Researcher: The target is ribonuclease N from Actinomycetes, with this sequence: MAAALLAALTATTAACADPAGAAPARGHAGTGVACSTASTPPPGIPVLTVAQLPSQALTTLRLIAAGGPYPYAQDDSVYGNYSRALPRERYGYYHEFTVLTPGSGTRGARRVITGSDGEDYYTADHYSSFDWIACTG

The starting minibinder is: SQRAVLRNLADLLKEMGVDVDVEKYLPASSAAARRRILRRLHRLLSRKVKNPADRDRVHDAAKDAFGPDWEALEGPEAQ

The predicted pose of the binder on its target:
Amino acid sequence: MAAALLAALTATTAACADPAGAAPARGHAGTGVACSTASTPPPGIPVLTVAQLPSQALTTLRLIAAGGPYPYAQDDSVYGNYSRALPRERYGYYHEFTVLTPGSGTRGARRVITGSDGEDYYTADHYSSFDWIACTG
Amino acid sequence: SQRAVLRNLADLLKEMGVDVDVEKYLPASSAAARRRILRRLHRLLSRKVKNPADRDRVHDAAKDAFGPDWEALEGPEAQ
Repeated sequence: MAAALLAALTATTAACADPAGAAPARGHAGTGVACSTASTPPPGIPVLTVAQLPSQALTTLRLIAAGGPYPYAQDDSVYGNYSRALPRERYGYYHEFTVLTPGSGTRGARRVITGSDGEDYYTADHYSSFDWIACTG
Repeated sequence: SQRAVLRNLADLLKEMGVDVDVEKYLPASSAAARRRILRRLHRLLSRKVKNPADRDRVHDAAKDAFGPDWEALEGPEAQ
């Protein structure tokens, strides 16, 4: 419950009682922006532009930007980052979304990972490596 | 398919040298029993899958096989 109700935009931080990684943690969900809104990629993570993504990843990014709904029950679940391939953050900082692999009998190896500060990452190899998704190409 | 997701998990574990029969963790008489069984499986896999990169893949495959009850078992040590 935000005491800032009396101070205008209390909805922006009304999540004090919510677990870290609630809806605002995706950074740009529902904003119509389909790429990283964070200022710079982390060191050591290559940059990929939206134009270089497969069409299925663009579909996923559009759903994230719209705030859902998502086609898989596993979408918008917390990504564990056990490997620390992405920078270490608190639990709930990273969420993952399926990128369709046509013809697969499973969800395949492709994912978009969102970070709470507006990052979007793409993996085509089941979390072995990531690219930071830039808006421009 | 559900059969394909179970096989995917089993295949990953075999590749990692982890001898765990995941199919015995499927049946449950109630939601509470299912969560208890999955907690036991989660602890077992946490002990047996040592390589952190392998853990990322196993936990993803387990989400396919067991759904959101699996995600609920991940804790602050992820991330």

Modeller: All structures and outcomes here are computed predictions, with no measured affinities behind them.

Researcher: The binder's D60, in helix 4, forms salt bridges with the target's R107 and R111, hydrogen bonds to H126 and Y127, and lies near the similarly charged E96. Does D60S give better predicted affinity than the starting design has?

Modeller: No, far poorer, and the variant cannot be placed reliably on the target. Serine is short and neutral, so it probably cannot hold the arginines, a loss that seems to outweigh any relief of repulsion from E96. The start remains the incumbent, our best so far.

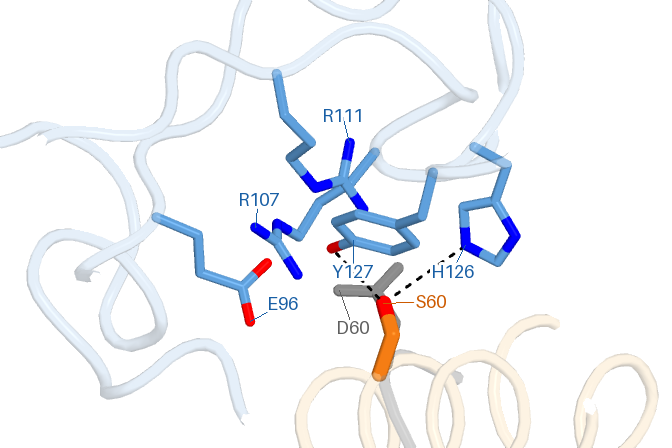
D60S near the target's E96, R107, R111, H126 and Y127, with the old side chain gray, the new one orange and target residues blue. These views use one predicted model apiece and draw its polar contacts as dashes; the text counts only contacts that most of the models share.

Researcher: In the same helix, D56 hydrogen bonds to the target's Y79 and S83 and the backbone of Y82 and S83, and rests against N81 and Y127. Is the D56V variant predicted to bind worse than the incumbent?

Modeller: Yes, much worse, with no dependable pose. Valine is similar in size, but its side chain cannot accept hydrogen bonds, so it would likely leave the target loop's polar groups unpartnered.

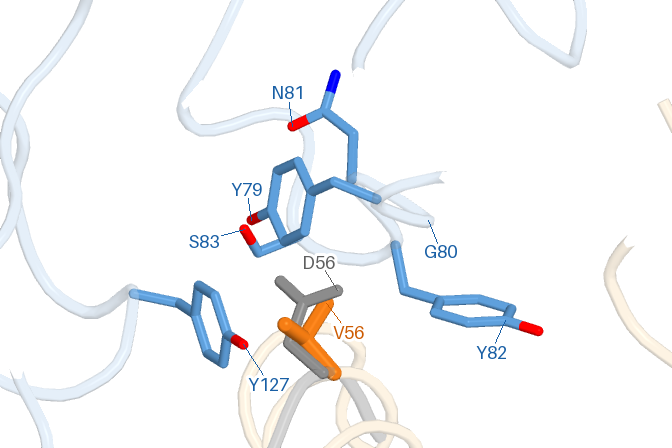
D56V beside the target's Y79, N81, Y82, S83 and Y127.

Researcher: D64, further along helix 4, has a hydrogen bond to the target's Q74 and a salt bridge with R107. Hypothetically, would D64S make binding worse or better?

Modeller: Worse, by the prediction, and its placement is uncertain. Serine can hydrogen bond but offers R107 no opposite charge, which is the likely cost.

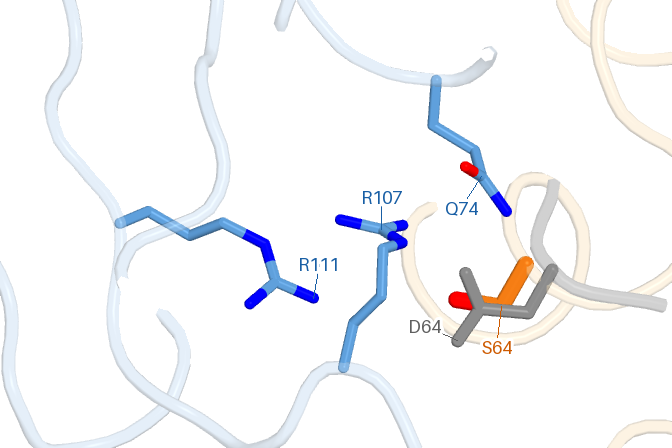
D64S with the target's Q74, R107 and R111.

Researcher: The binder's P76, in helix 5, only grazes the target's Y91. Does P76I improve the computed affinity?

Modeller: No, it is about equal, so the incumbent stays. Isoleucine finds no lasting contact, and the binder's R57 loses a hydrogen bond to the target's S128. Position 76 seems too peripheral for extra hydrophobic bulk to matter.

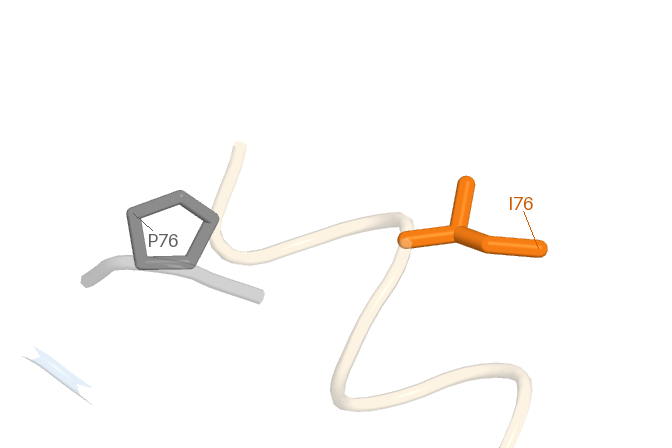
P76I, with no target residue near enough to draw.

Researcher: Back to D64, the partner of the target's Q74 and R107. Is the D64R variant worse at binding in the prediction?

Modeller: Yes, far worse, and no trustworthy pose emerges. Arginine would put a bulky positive group beside the target's R107. Reversing the charge costs more than removing it did, which suggests this spot wants an acid.

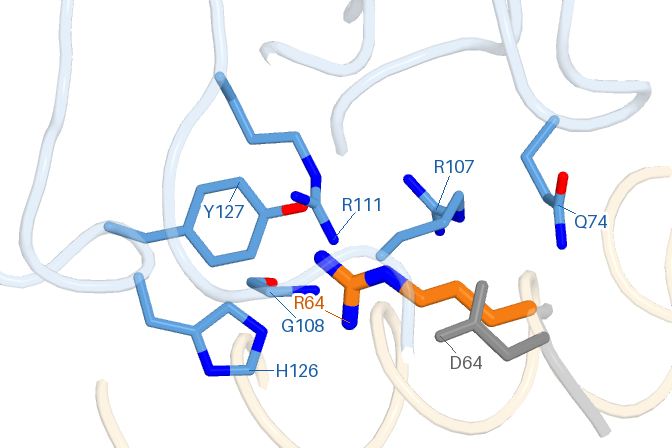
D64R near the target's Q74, R107, R111 and H126.

Researcher: Next come R57K, K63A and Q79N together. In helix 4, R57 touches the target's H126 and hydrogen bonds to S128, while K63 bonds to S77 and the V78 backbone and pairs with E96. The binder's terminal Q79 meets the target's G80, N81 and R90. Would predicted binding be worse or better?

Modeller: Worse, with the binding position left in doubt. Alanine cannot replace K63's salt bridge or hydrogen bonds, a plausible cause, but the other substitutions may share the blame.

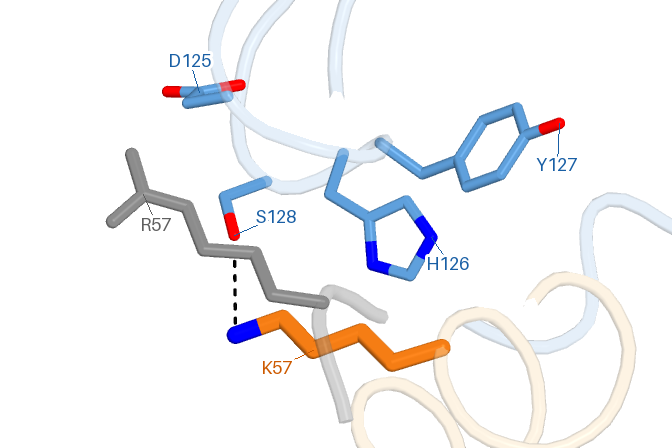
R57K beside the target's D125, H126, Y127 and S128.

Researcher: Does P76A, at the proline that brushes the target's Y91, give better modelled affinity than the incumbent has?

Modeller: No, about equal, and it is not adopted. Alanine makes no persistent contact. With small and large replacements behaving alike, this side chain appears to contribute little.

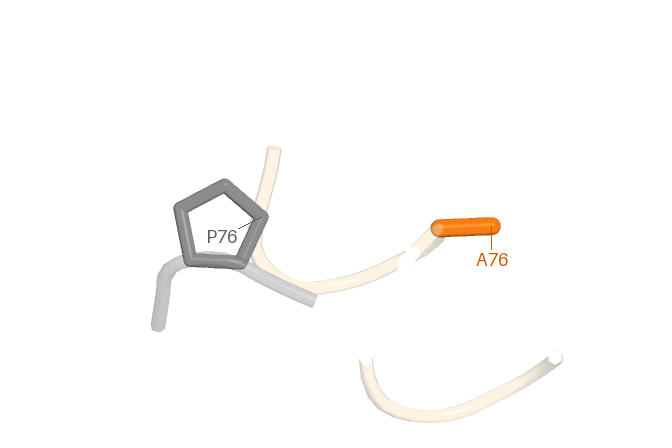
P76A, shown without target residues because none lies close enough.

Researcher: The binder's E71, in helix 5, has only glancing contact with the target's S77 and Y91. Is the E71Y variant expected to bind worse?

Modeller: No, it is predicted to bind better and becomes the incumbent. The tyrosine lies against the target's A73 and Q74 and hydrogen bonds to their backbone. Its ring and hydroxyl probably engage a loop that glutamate left unused, even though the binder's R57 loses its bond to S128.

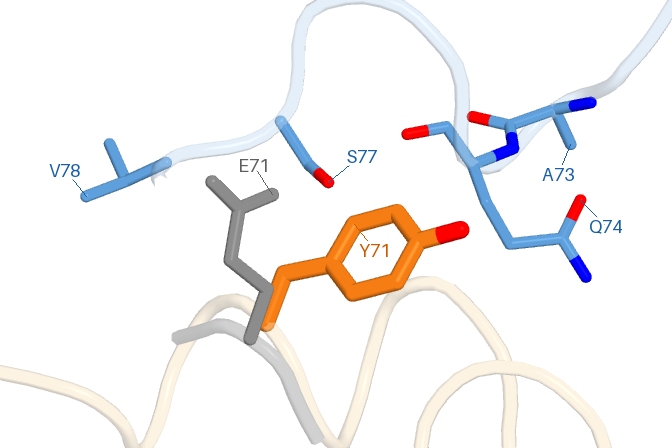
E71Y with the target's A73, Q74, S77 and V78.

Researcher: The binder's D56 still bonds to the target's Y79, Y82 and S83, and D60 to R107, R111, H126 and Y127. Hypothetically, would D56M with D60E weaken or strengthen binding?

Modeller: The prediction is far weaker, with no reliable placement. Methionine gives up the carboxylate, while glutamate keeps the charge but pushes it further out. Either could disrupt a close polar fit, so this design cannot tell us whether D60E alone is tolerated.

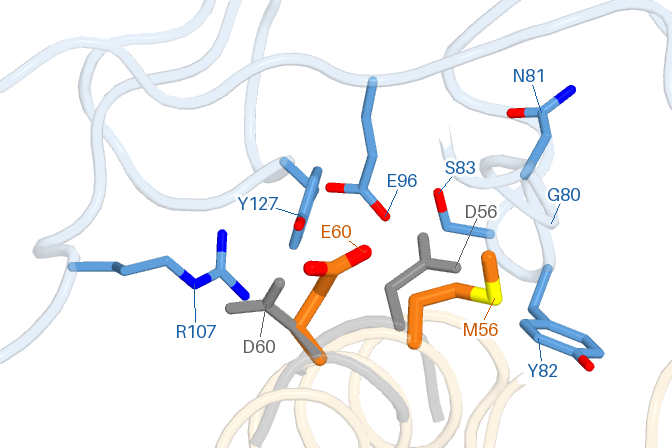
D56M and D60E among the target's N81, Y82, S83, E96, R107 and Y127.

Researcher: Early in helix 4, P52 now just skims the target's Y82 and S83, and A53 skims S83. Do P52G and A53Q together give better predicted affinity?

Modeller: Yes, better, and both are carried forward. Glycine remains in slight contact, while glutamine rests on the target's S83 and hydrogen bonds to the S128 backbone. That longer polar reach may explain the gain, though neither substitution is tested alone.

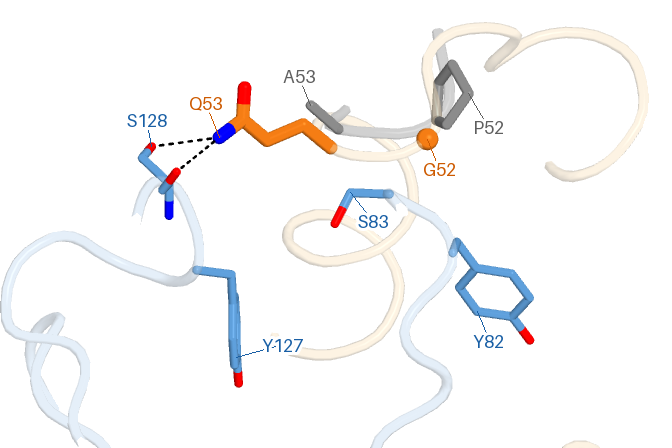
A53Q and P52G near the target's Y82, S83, Y127 and S128.

Researcher: Also in helix 4, R55 leans on the target's Y82, and A65 has no regular target contact. Is the variant with R55L and A65L predicted to be worse than the incumbent?

Modeller: No, it is better and takes over. L55 keeps the contact with Y82, L65 makes no stable one, and the binder's Y71 now also reaches the target's S77. Leucine may suit the aromatic ring without bringing a charge, or L65 may steady the binder itself. The contacts do not settle which.

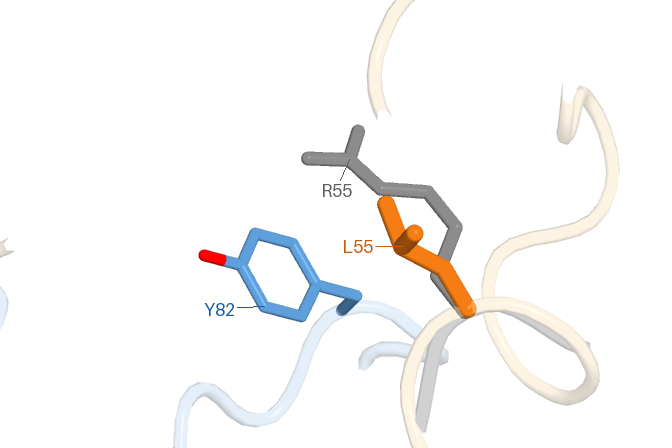
R55L against the target's Y82.

Researcher: The binder's Q53 touches the target's S83 and S128, K63 bonds to S77, V78 and E96, and Y71 covers A73, Q74 and S77. Would Q53A, K63W and Y71P make modelled binding worse or better?

Modeller: Far worse, and the pose becomes unreliable. Alanine lacks glutamine's reach, tryptophan cannot form a salt bridge, and proline removes the ring and may distort helix 5. Any of these could contribute.

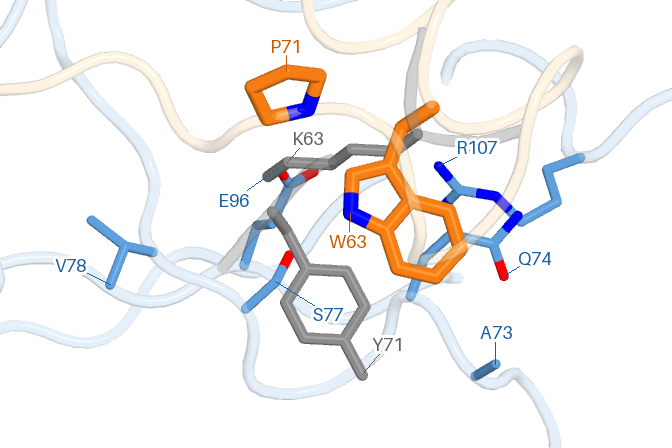
K63W and Y71P with the target's A73, Q74, S77, V78 and E96.

Researcher: In helix 5, P68, P76 and E77 have no consistent contact with the target. Do P68A, P76A and E77L improve the computed affinity?

Modeller: Yes, and this design is the new incumbent. The alanines stay clear of the target, while L77 settles against its Y91. The binder's E74 shifts from Y91 to the target's V78, and K63 fits closer against S77. Leucine on an aromatic ring is a plausible gain, and replacing prolines may favor the helix. P76A alone made no clear difference earlier, but the credit cannot be assigned further.

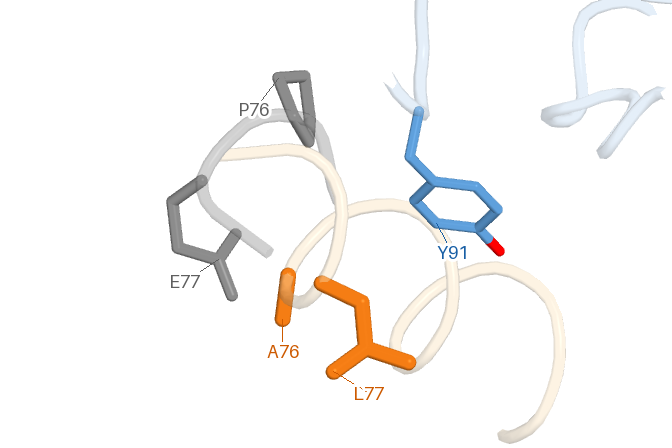
E77L and P76A near the target's Y91.

Researcher: S46, in helix 3, makes no lasting target contact, while H59, in helix 4, touches and hydrogen bonds to the target's Y82. Is the variant with S46R and H59V expected to bind worse?

Modeller: Yes, the predicted drop is large. V59 hardly reaches Y82. The binder's R46 and H42 now meet that tyrosine, and K63 and Y71 add contacts with the target's Q74 and D76. These apparently fail to make up for the histidine, although R46 could itself be disruptive.

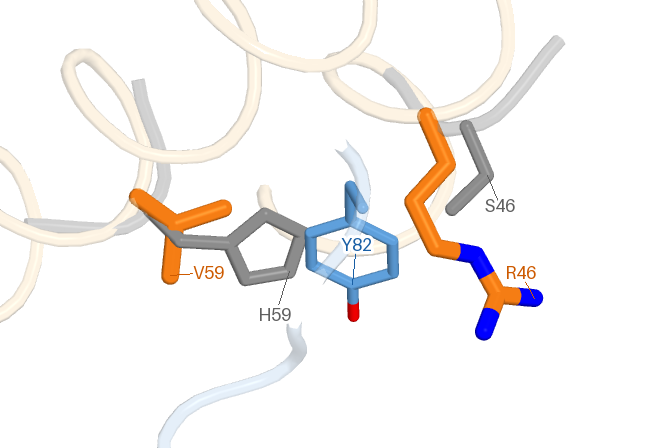
H59V and S46R around the target's Y82.

Researcher: The binder's L77 and A78, in helix 5, both sit against the target's Y91. Hypothetically, would L77F with A78L be worse or better for binding?

Modeller: Much worse, as predicted. Neither new residue holds a contact, and the binder's E74 loses the target's V78. The combined bulk probably keeps this end of the helix from seating against Y91.

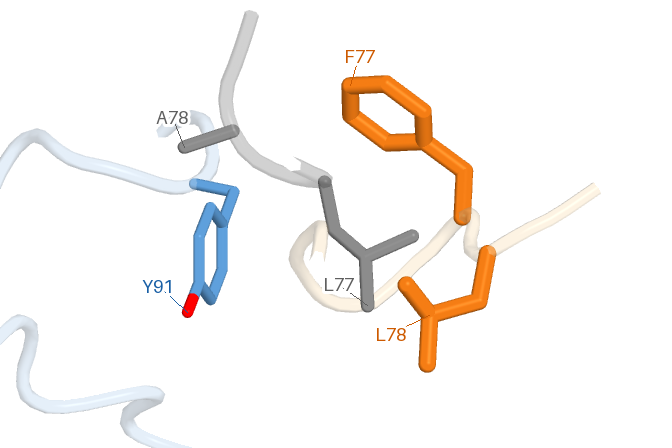
A78L and L77F beside the target's Y91.

Researcher: The binder's H59 bonds to the target's Y82, while in helix 5, G75 grazes V78 and L77 rests on Y91. Do H59N, G75V and L77M give better predicted affinity?

Modeller: No, poorer. M77 keeps the Y91 contact and the binder's E74 gains a hydrogen bond there, but V75 has no stable contact and N59 only brushes Y82. Both designs that replace H59 lose its hold on Y82, suggesting the histidine matters, though neither isolates it.

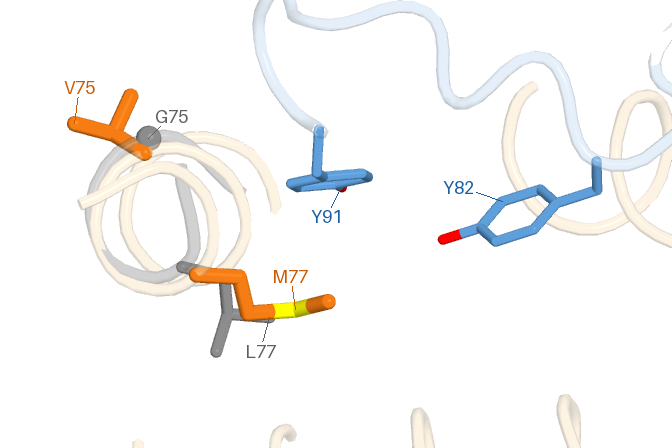
L77M and G75V with the target's Y82 and Y91.

Researcher: Which design is best overall?

Modeller: The one carrying P52G, A53Q, R55L, A65L, P68A, E71Y, P76A and E77L. It has a confidently modelled interface and is predicted to bind far better than the start: SQRAVLRNLADLLKEMGVDVDVEKYLPASSAAARRRILRRLHRLLSRKVKNGQDLDRVHDAAKDLFGADWYALEGALAQ

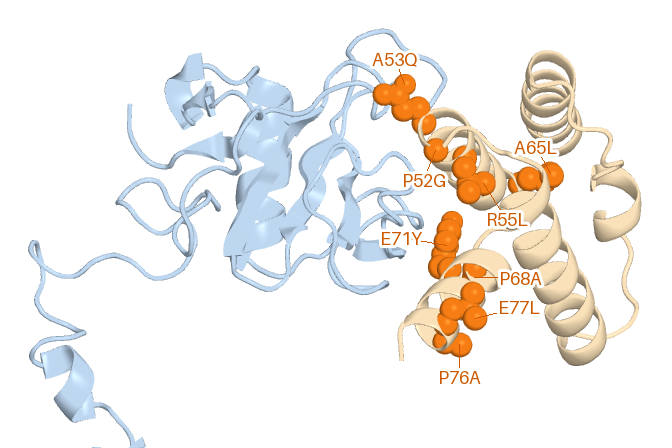
The final complex, with the target pale blue, the binder pale orange and side chains that differ from the start as orange spheres.

Researcher: What does this target want from a binder?

Modeller: The predictions favor a polar core on helix 4, with D56 bonding to the target's Y79, Y82 and S83, D60 facing R107 and R111, and D64 meeting Q74 and R107. Single substitutions support these aspartates. Less directly, the predictions favor the binder's K63 opposite E96, H59 on Y82 and R57 along H126 and S128.

Around that core, they favor tyrosine at binder position 71 against the target's A73, Q74 and S77. From grouped substitutions, they also favor glutamine at 53 by S83, leucine at 55 on Y82, and leucine at 77 with a small alanine at 78 on Y91. Position 76 is tolerant. They disfavor removing the core's carboxylates, placing a positive charge at 64, and enlarging 77 and 78 together.